User: The target is N-(5'-phosphoribosyl)anthranilate isomerase from Bacillota: MAMIKICGLREMEEIGALNRLKPDFAGFVFARSSARYISPQKAEELRKKLCTGIRSVGVFRDSTPEEIEYVTEHCHVDLVQLHGHEGNDMIRRLQKKYRVIRGLAIERESDIRLAEQSPADYILLDHGAGGTGETFDWSLLQSCRRPFFLAGGLGPDNVAQAIQETGAAVVDASSLLETAGRKDPRKMEAFVREARTCRRKSRTYSRKEGTDGEESLVRENQ

The starting design is a 66-residue minibinder: MEILRDPEDRRKFFTTLRWFFLYYRFLLRNGRRVSMREAFDEFRRRMGDPEEEKYFRAIERLLFGE

The predicted pose of the binder on its target:
Amino acid sequence: MAMIKICGLREMEEIGALNRLKPDFAGFVFARSSARYISPQKAEELRKKLCTGIRSVGVFRDSTPEEIEYVTEHCHVDLVQLHGHEGNDMIRRLQKKYRVIRGLAIERESDIRLAEQSPADYILLDHGAGGTGETFDWSLLQSCRRPFFLAGGLGPDNVAQAIQETGAAVVDASSLLETAGRKDPRKMEAFVREARTCRRKSRTYSRKEGTDGEESLVRENQ
Amino acid sequence: MEILRDPEDRRKFFTTLRWFFLYYRFLLRNGRRVSMREAFDEFRRRMGDPEEEKYFRAIERLLFGE
């Protein structure tokens, strides 16, 4: 089974549902250009209310490494996600202290090759413009030989298909879990249910040992 | 003053104030030559959220007399 990330958290009311559903990751967006931006001080308050089993992710776009370290250290988020034009030197610097997720836009198969070569601890593959909420041609991901987070247009109605077609290690959703700009508990619950009842190994996924992050997720359901 | 009467507002006020002082220290550690007022204005602009404006205004009044 795939791990689950719910991103773009902005309100305390959303944390209660999150804590009941216990996704593997919770994302806070620190990019000011994002509609889901949250101030670091507000994010700290929300993070303090997260259950200990949920790992927090700070999402940045083209911030300096000093600013990333400042926010991450004081919010106490567990991981750093870079979703801008950050280079490998930035990734390697941050990896001295943090686990790093590198978010990349995928438009063509050559982008998969570049993603595979990233020094980041994890890669996250998204539709070209990133964060648009639109899905893309998942057949491009068939050749990816590295575990990945899948983002872009995921919601309750398509997450099972996404897992079956791509073999994603983690499925990441934001806007399609919202109603009127806020996370909707019913949509969150449906998303989590659909992702967890989809058995990647029993449906279509065939993978090599040690390269599939989902192996650790599906331990008890085999 | 009034903002400090509500427990939730009081908590958010002090959280925001603490983050401001952390930001001021961050700027100084990175070689910036800024006054406290300049640091506050930058913090409000770069790290703030529109929903937090009442806390920024209260802090501004407290620290600078408005």
């Amino acid at each position: 089974m795939a791990m689950i990330k719910i991103c773009g958290l902005r309100e305390m009311e959303e944390i209660g549902a999150l804590n009941r559903l216990k996704p593997d990751f919770a994302g806070f967006v620190f990019a000011r250009s994002s509609a889901r931006y949250i101030s670091p001080q507000k994010a700290e308050e929300l993070r303090k209310k997260l259950c200990t089993g949920i790992r927090s992710v700070g999402v940045f776009r083209d911030s300096t490494p000093e600013e990333i370290e400042y926010v991450t250290e004081h919010c106490h988020v567990d991981l750093v996600q870079l979703h801008g034009h950050e280079g490998n030197d930035m990734i390697r610097r941050l990896q001295k202290k943090y686990r790093v997720i590198r978010g990349l836009a995928i438009e063509r198969e050559s982008d998969i090759r570049l993603a595979e070569q990233s020094p980041a601890d994890y890669i996250l593959l998204d539709h070209g413009a990133g964060g648009t909420g639109e899905t893309f041609d998942w057949s491009l991901l068939q050749s990816c030989r590295r575990p990945f987070f899948l983002a872009g247009g995921l919601g309750p109605d398509n997450v099972a298909q996404a897992i079956q077609e791509t073999g994603a290690a983690v499925v990441d959703a934001s806007s399609l879990l919202e109603t009127a700009g806020r996370k909707d508990p019913r949509k969150m619950e449906a998303f989590v249910r659909e992702a967890r009842t989809c058995r990647r190994k029993s449906r279509t996924y065939s993978r090599k040992e040690g390269t599939d992050g989902e192996e650790s997720l599906v331990r008890e359901n085999q | 003053m009034e903002i400090l009467r509500d427990p939730e507002d009081r908590r958010k006020f002090f959280t925001t104030l603490r983050w401001f002082f952390l930001y001021y220290r961050f700027l100084l550690r990175n070689g910036r030559r800024v006054s406290m007022r300049e640091a506050f204005d930058e913090f409000r602009r770069r790290m703030g959220d529109p929903e937090e404006e009442k806390y920024f205004r209260a802090i501004e009044r407290l620290l600078f007399g408005e």

Where do they meet?

Expert: The binder's first helix lies across a helical patch of the target that includes P40, Q41, E44, Y70 and H74. Its second and third helices and their connecting loop reach toward target R32, Y37, S39 and K42. All structures and binding effects here are computed, not measured. Each variant is compared with the working design, the best one so far.

User: Say we engineer E51L into the binder. Gain, loss, or no real change in binding?

Expert: A large predicted loss. Binder E51, in the third helix, forms a salt bridge with target K42, though it also sits near the like-charged E11. Leucine yields no reliable pose, suggesting that the bridge outweighs the repulsion.

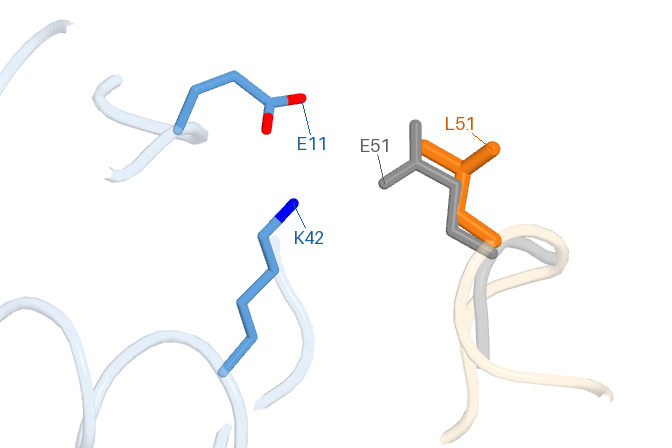
E51L beside target E11 and K42, with the old side chain gray, the new one orange and target residues blue. Only one of the repeated predictions is pictured each time, with dashes for its possible hydrogen bonds; the text goes by what most predictions agree on, which may be fewer bonds.

User: With L22F, is binding tightened or loosened?

Expert: Greatly loosened, by the look of the prediction. Binder L22, in the first helix, rests against target H74. With phenylalanine no convincing complex emerges, perhaps because the ring is too bulky.

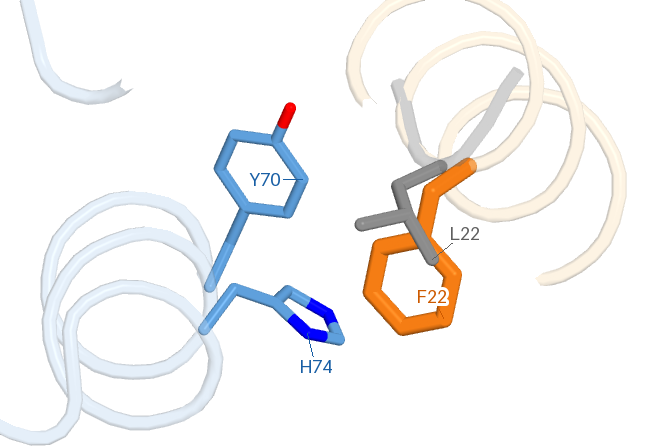
L22F laid onto the earlier pose, with target Y70 and H74.

User: True or false: E52S makes the binder weaker.

Expert: True, it is predicted to weaken. Binder E52, in the third helix, hydrogen-bonds to target S39 and Q41 and packs against Q41. Serine, probably too short, only grazes them, and a new bond from binder D49 to target S39 does not compensate.

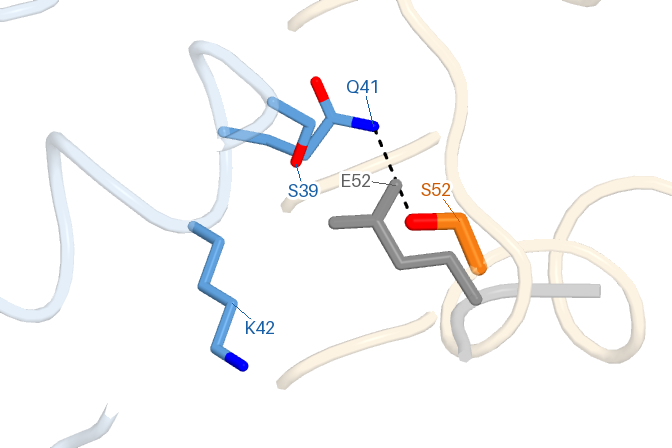
E52S with target S39, Q41 and K42.

User: Suppose we make R18H. Gain, loss, or no real change?

Expert: A predicted loss. Binder R18, in the first helix, forms a salt bridge with target E44, close to the positive K48. Histidine, shorter and mostly neutral, holds no lasting contact. Other contacts rearrange too, and binder W19 loses its hydrogen bond to target E44.

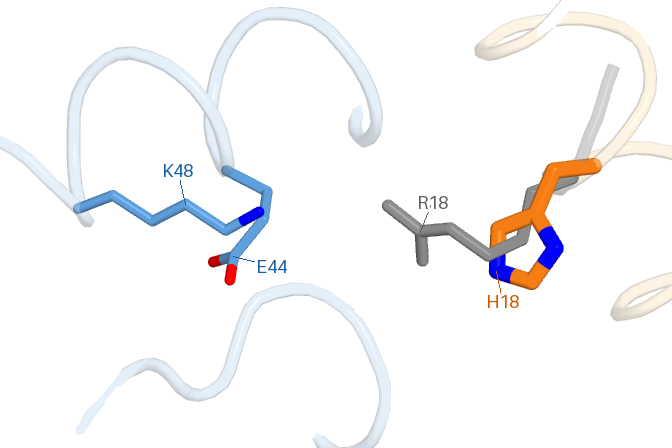
R18H with target E44 and K48.

User: Does F26L tighten or loosen binding?

Expert: The modelled binding loosens sharply. Binder F26, in the first helix, lies against target E66, E67 and Y70. Leucine gives no dependable pose, so greasiness alone seems insufficient and a flat ring may matter.

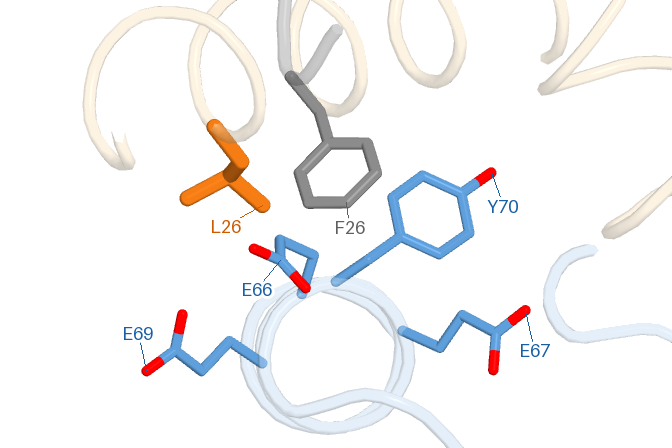
F26L with target E66, E67, E69 and Y70.

User: True or false: M47F weakens binding.

Expert: False, it is predicted to strengthen it. Binder M47, in the second helix, packs against target P40 and Y70 while its backbone bonds to Y37 and Q41. Phenylalanine keeps all this and also reaches target E67 and V71, apparently filling the space better. This variant becomes the working design.

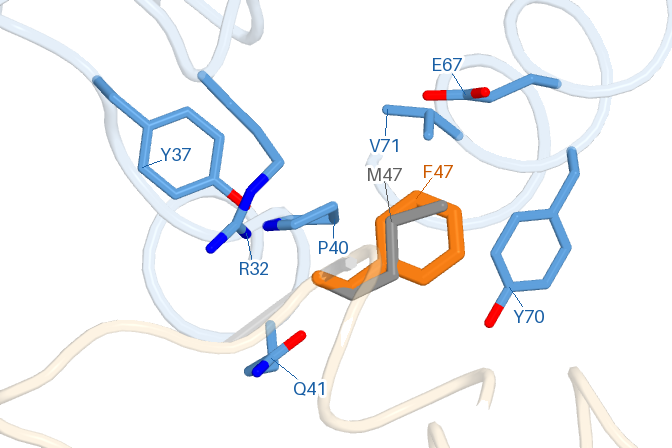
M47F among target Y37, P40, Q41, E67, Y70 and V71.

User: Say we add N30R. Gain, loss, or no real change?

Expert: A loss, in the prediction. Binder N30, in the first helix, has no stable contact with the target. Arginine leans on target E66 without forming a salt bridge. The contacts don't explain the decline.

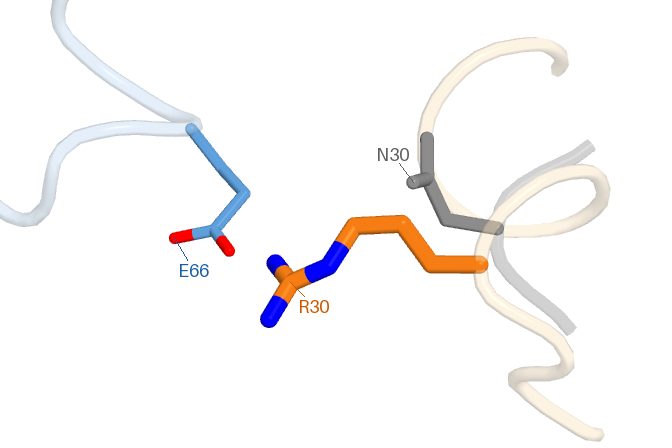
N30R with target E66.

User: With E52D, is binding tighter or looser?

Expert: Looser, as modelled. Aspartate keeps the charge but only brushes target S39 and Q41, where glutamate makes hydrogen bonds. Binder F47 also loses its backbone bond to target Y37. As with serine, reach appears to be the problem.

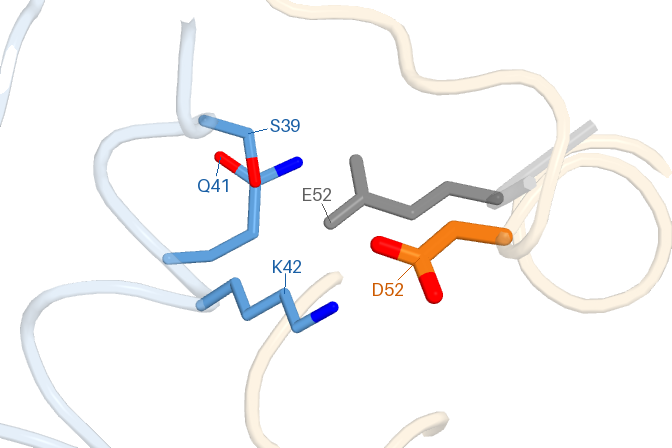
E52D with target S39, Q41 and K42.

User: True or false: R11N makes a weaker binder.

Expert: False; predicted binding barely shifts. Binder R11, in the first helix, starts out bridging to target E45 but hardly meets it in the working design. Asparagine hydrogen-bonds to E45 instead, so the positive charge seems dispensable. R11 stays.

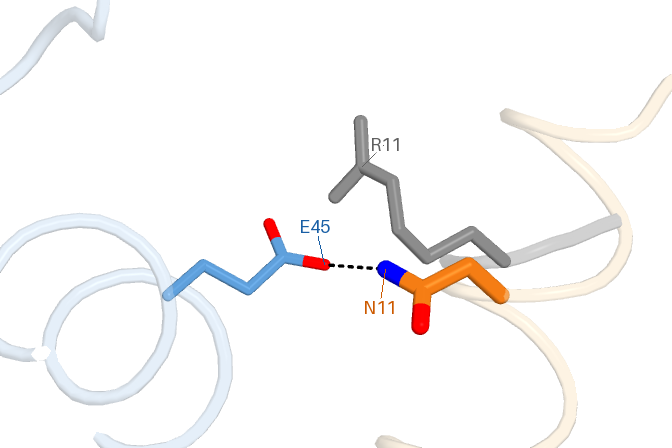
R11N with target E45.

User: And if we introduce R18K: gain, loss, or no real change?

Expert: No real change is predicted. Lysine preserves the salt bridge with target E44 and the proximity to K48. Given the histidine result, a long positive side chain seems to be what counts. The working design keeps R18.

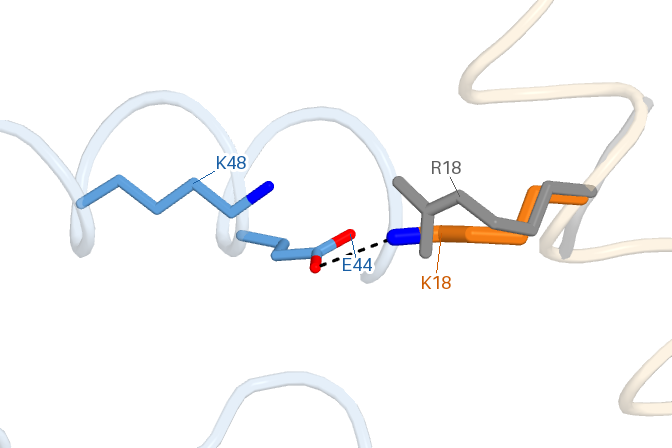
R18K with target E44 and K48.

User: Is binding tightened or loosened by E52R?

Expert: Loosened, by the look of the model. Arginine gives up the hydrogen bonds to target S39 and Q41, packing on K42 and bridging to E45 instead. Binder D49 picks up target S39, but binder T15 loses its packing on target Q41 and its bond to E45, and binder F47 loses its bond to target Y37. The new salt bridge apparently costs more than it brings.

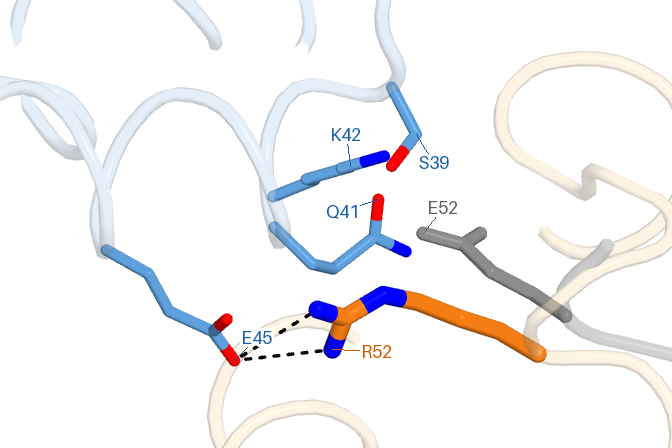
E52R with target S39, Q41, K42 and E45.

User: True or false: F26H weakens the binder.

Expert: False, it is expected to bind more strongly. Histidine packs against target E66 and Y70, just as phenylalanine does in the working design, so the contacts don't explain the gain. It keeps the flat ring that leucine lacks, and its polarity may suit the acidic neighbourhood. H26 is carried forward alongside F47.

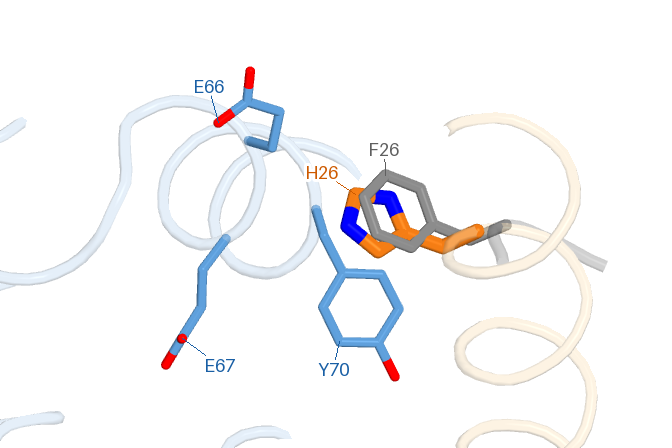
F26H with target E66, E67 and Y70.

User: Say we put in R46E. Gain, loss, or no real change?

Expert: A large computed loss. Binder R46, in the second helix, forms a salt bridge with target E67 and a backbone bond with R32. With glutamate the binder adopts a different pose, pairing E46 with target R200. Repulsion from E67 plausibly disfavors the original placement.

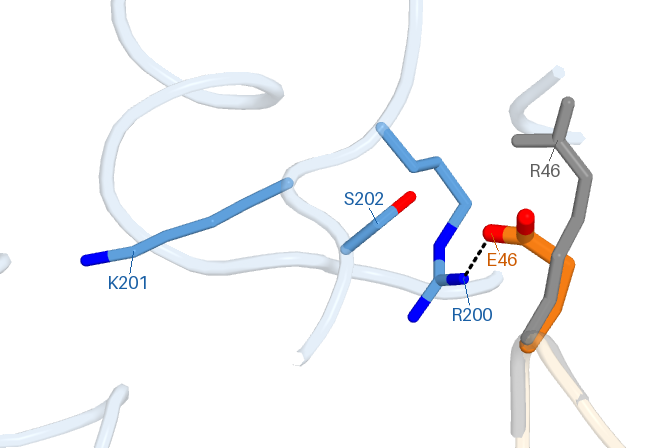
R46E with the old binder laid onto the new pose, beside target R200, K201 and S202.

User: With D49E, does binding tighten or loosen?

Expert: Seemingly neither, in the prediction. Binder D49, in the loop after the second helix, only skims target R10 and Y37. The longer glutamate bridges to R10, packs against Y37, I38 and S39, and bonds to the S39 backbone. However, binder F47 loses its bond to target Q41 and its contact with V71, which may cancel the benefit. D49 stays.

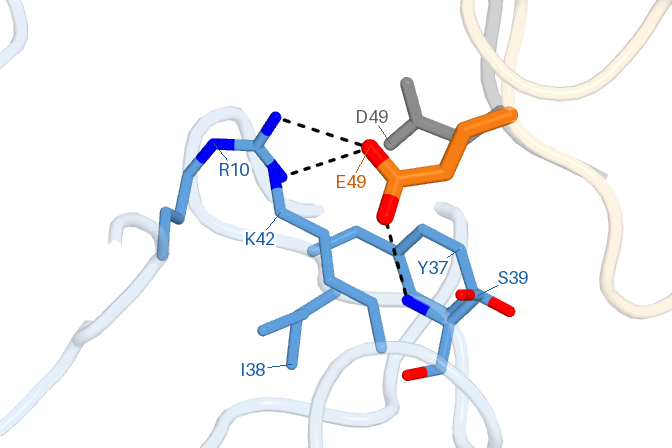
D49E with target R10, Y37, I38 and S39.

User: True or false: Y23T makes binding weaker.

Expert: True, it is predicted to be far weaker. Binder Y23, in the first helix, packs against target Y70. Threonine leaves no credible pose, probably because a small, branched side chain cannot replace that aromatic surface.

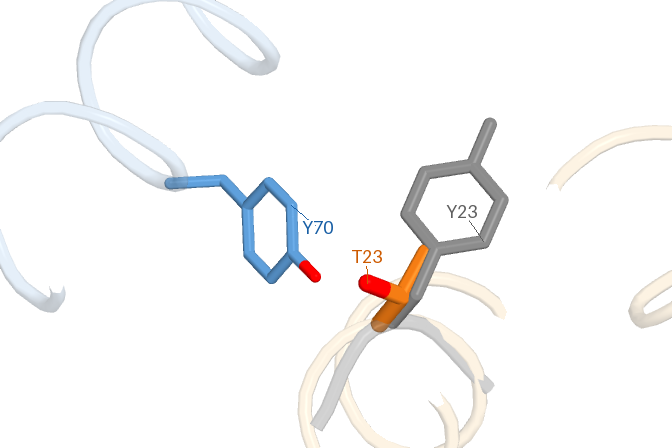
Y23T laid onto the earlier pose, with target Y70.

User: Suppose we make W19R. Gain, loss, or no real change?

Expert: A heavy predicted loss. Binder W19, in the first helix, nestles among target P40, Q41, E44, Y70, V71, H74 and C75. It hydrogen-bonds to E44 and has a backbone-mediated bond with Y70. Arginine produces no trustworthy pose, likely because a flexible, charged chain fits this partly nonpolar hollow poorly.

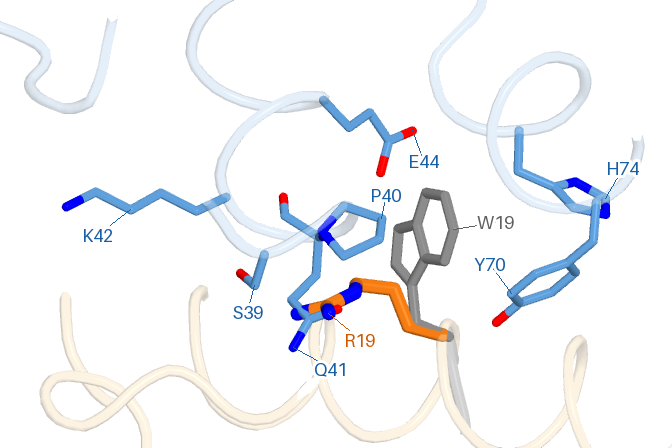
W19R laid onto the earlier pose, with target P40, Q41, E44, Y70 and H74.

User: Does R45Q tighten or loosen binding?

Expert: Apparently neither, as computed. Binder R45, in the second helix, meets target R32 through a backbone hydrogen bond, which glutamine retains. That probably explains why the side chain matters little. R45 is kept.

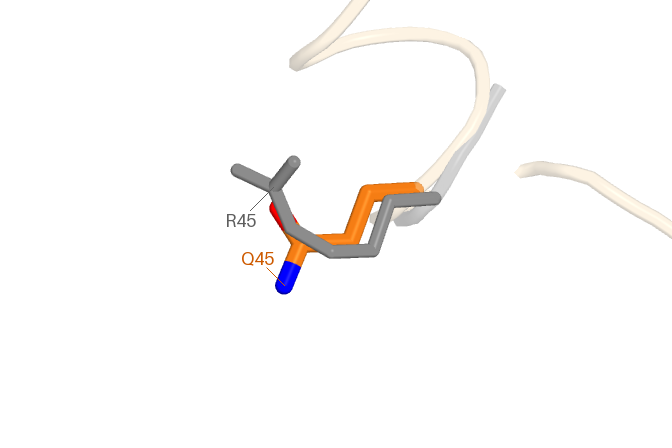
R45Q, with no target residue close enough to be drawn.

User: True or false: W19F makes the binder weaker.

Expert: False, its predicted binding is stronger. Phenylalanine gives up the hydrogen bond to target E44 and the contact with V71, but still packs against P40, Q41, E44, H74 and C75 and keeps the backbone-mediated bond with Y70. Binder T15 gains packing on target E45. A smaller ring may let the helix settle better. This change joins the working design.

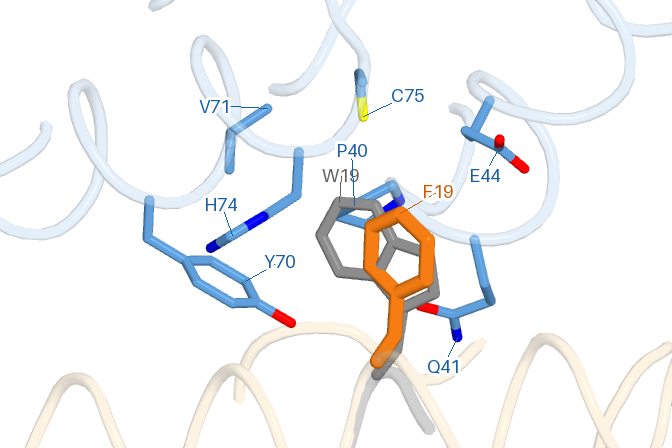
W19F among target P40, Q41, E44, Y70, H74 and C75.

User: Which design comes out best overall?

Expert: The one combining M47F, F26H and W19F, which is predicted to bind far better than the start: MEILRDPEDRRKFFTTLRFFFLYYRHLLRNGRRVSMREAFDEFRRRFGDPEEEKYFRAIERLLFGE

Its interface is modelled with confidence, and here binder H26 also hydrogen-bonds to the backbone of target E66.

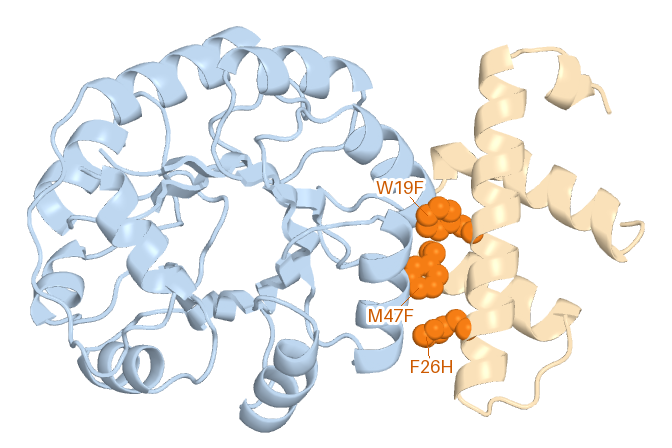
The whole final complex, with the target pale blue, the binder pale orange and side chains that differ from the start as orange spheres.

User: What does this target want from a binder?

Expert: The predictions favor rings around target P40, Y70 and H74: phenylalanine at binder positions 19 and 47, tyrosine at 23 and histidine at 26, with the more modest leucine at 22. Around that core they favor arginine or lysine at binder position 18 for target E44, arginine at 46 for target E67, and glutamates at 51 for target K42 and at 52 for target S39 and Q41. Binder positions 11, 45 and 49 tolerate the changes tried.

They disfavor replacing the rings at binder positions 19, 23 and 26 with the non-aromatic residues tried, enlarging 22, removing the charge at 18 or 51, reversing it at 46 or 52, shortening 52, and placing arginine at 30. Added contacts alone do not promise better predicted binding, particularly when they disturb existing ones.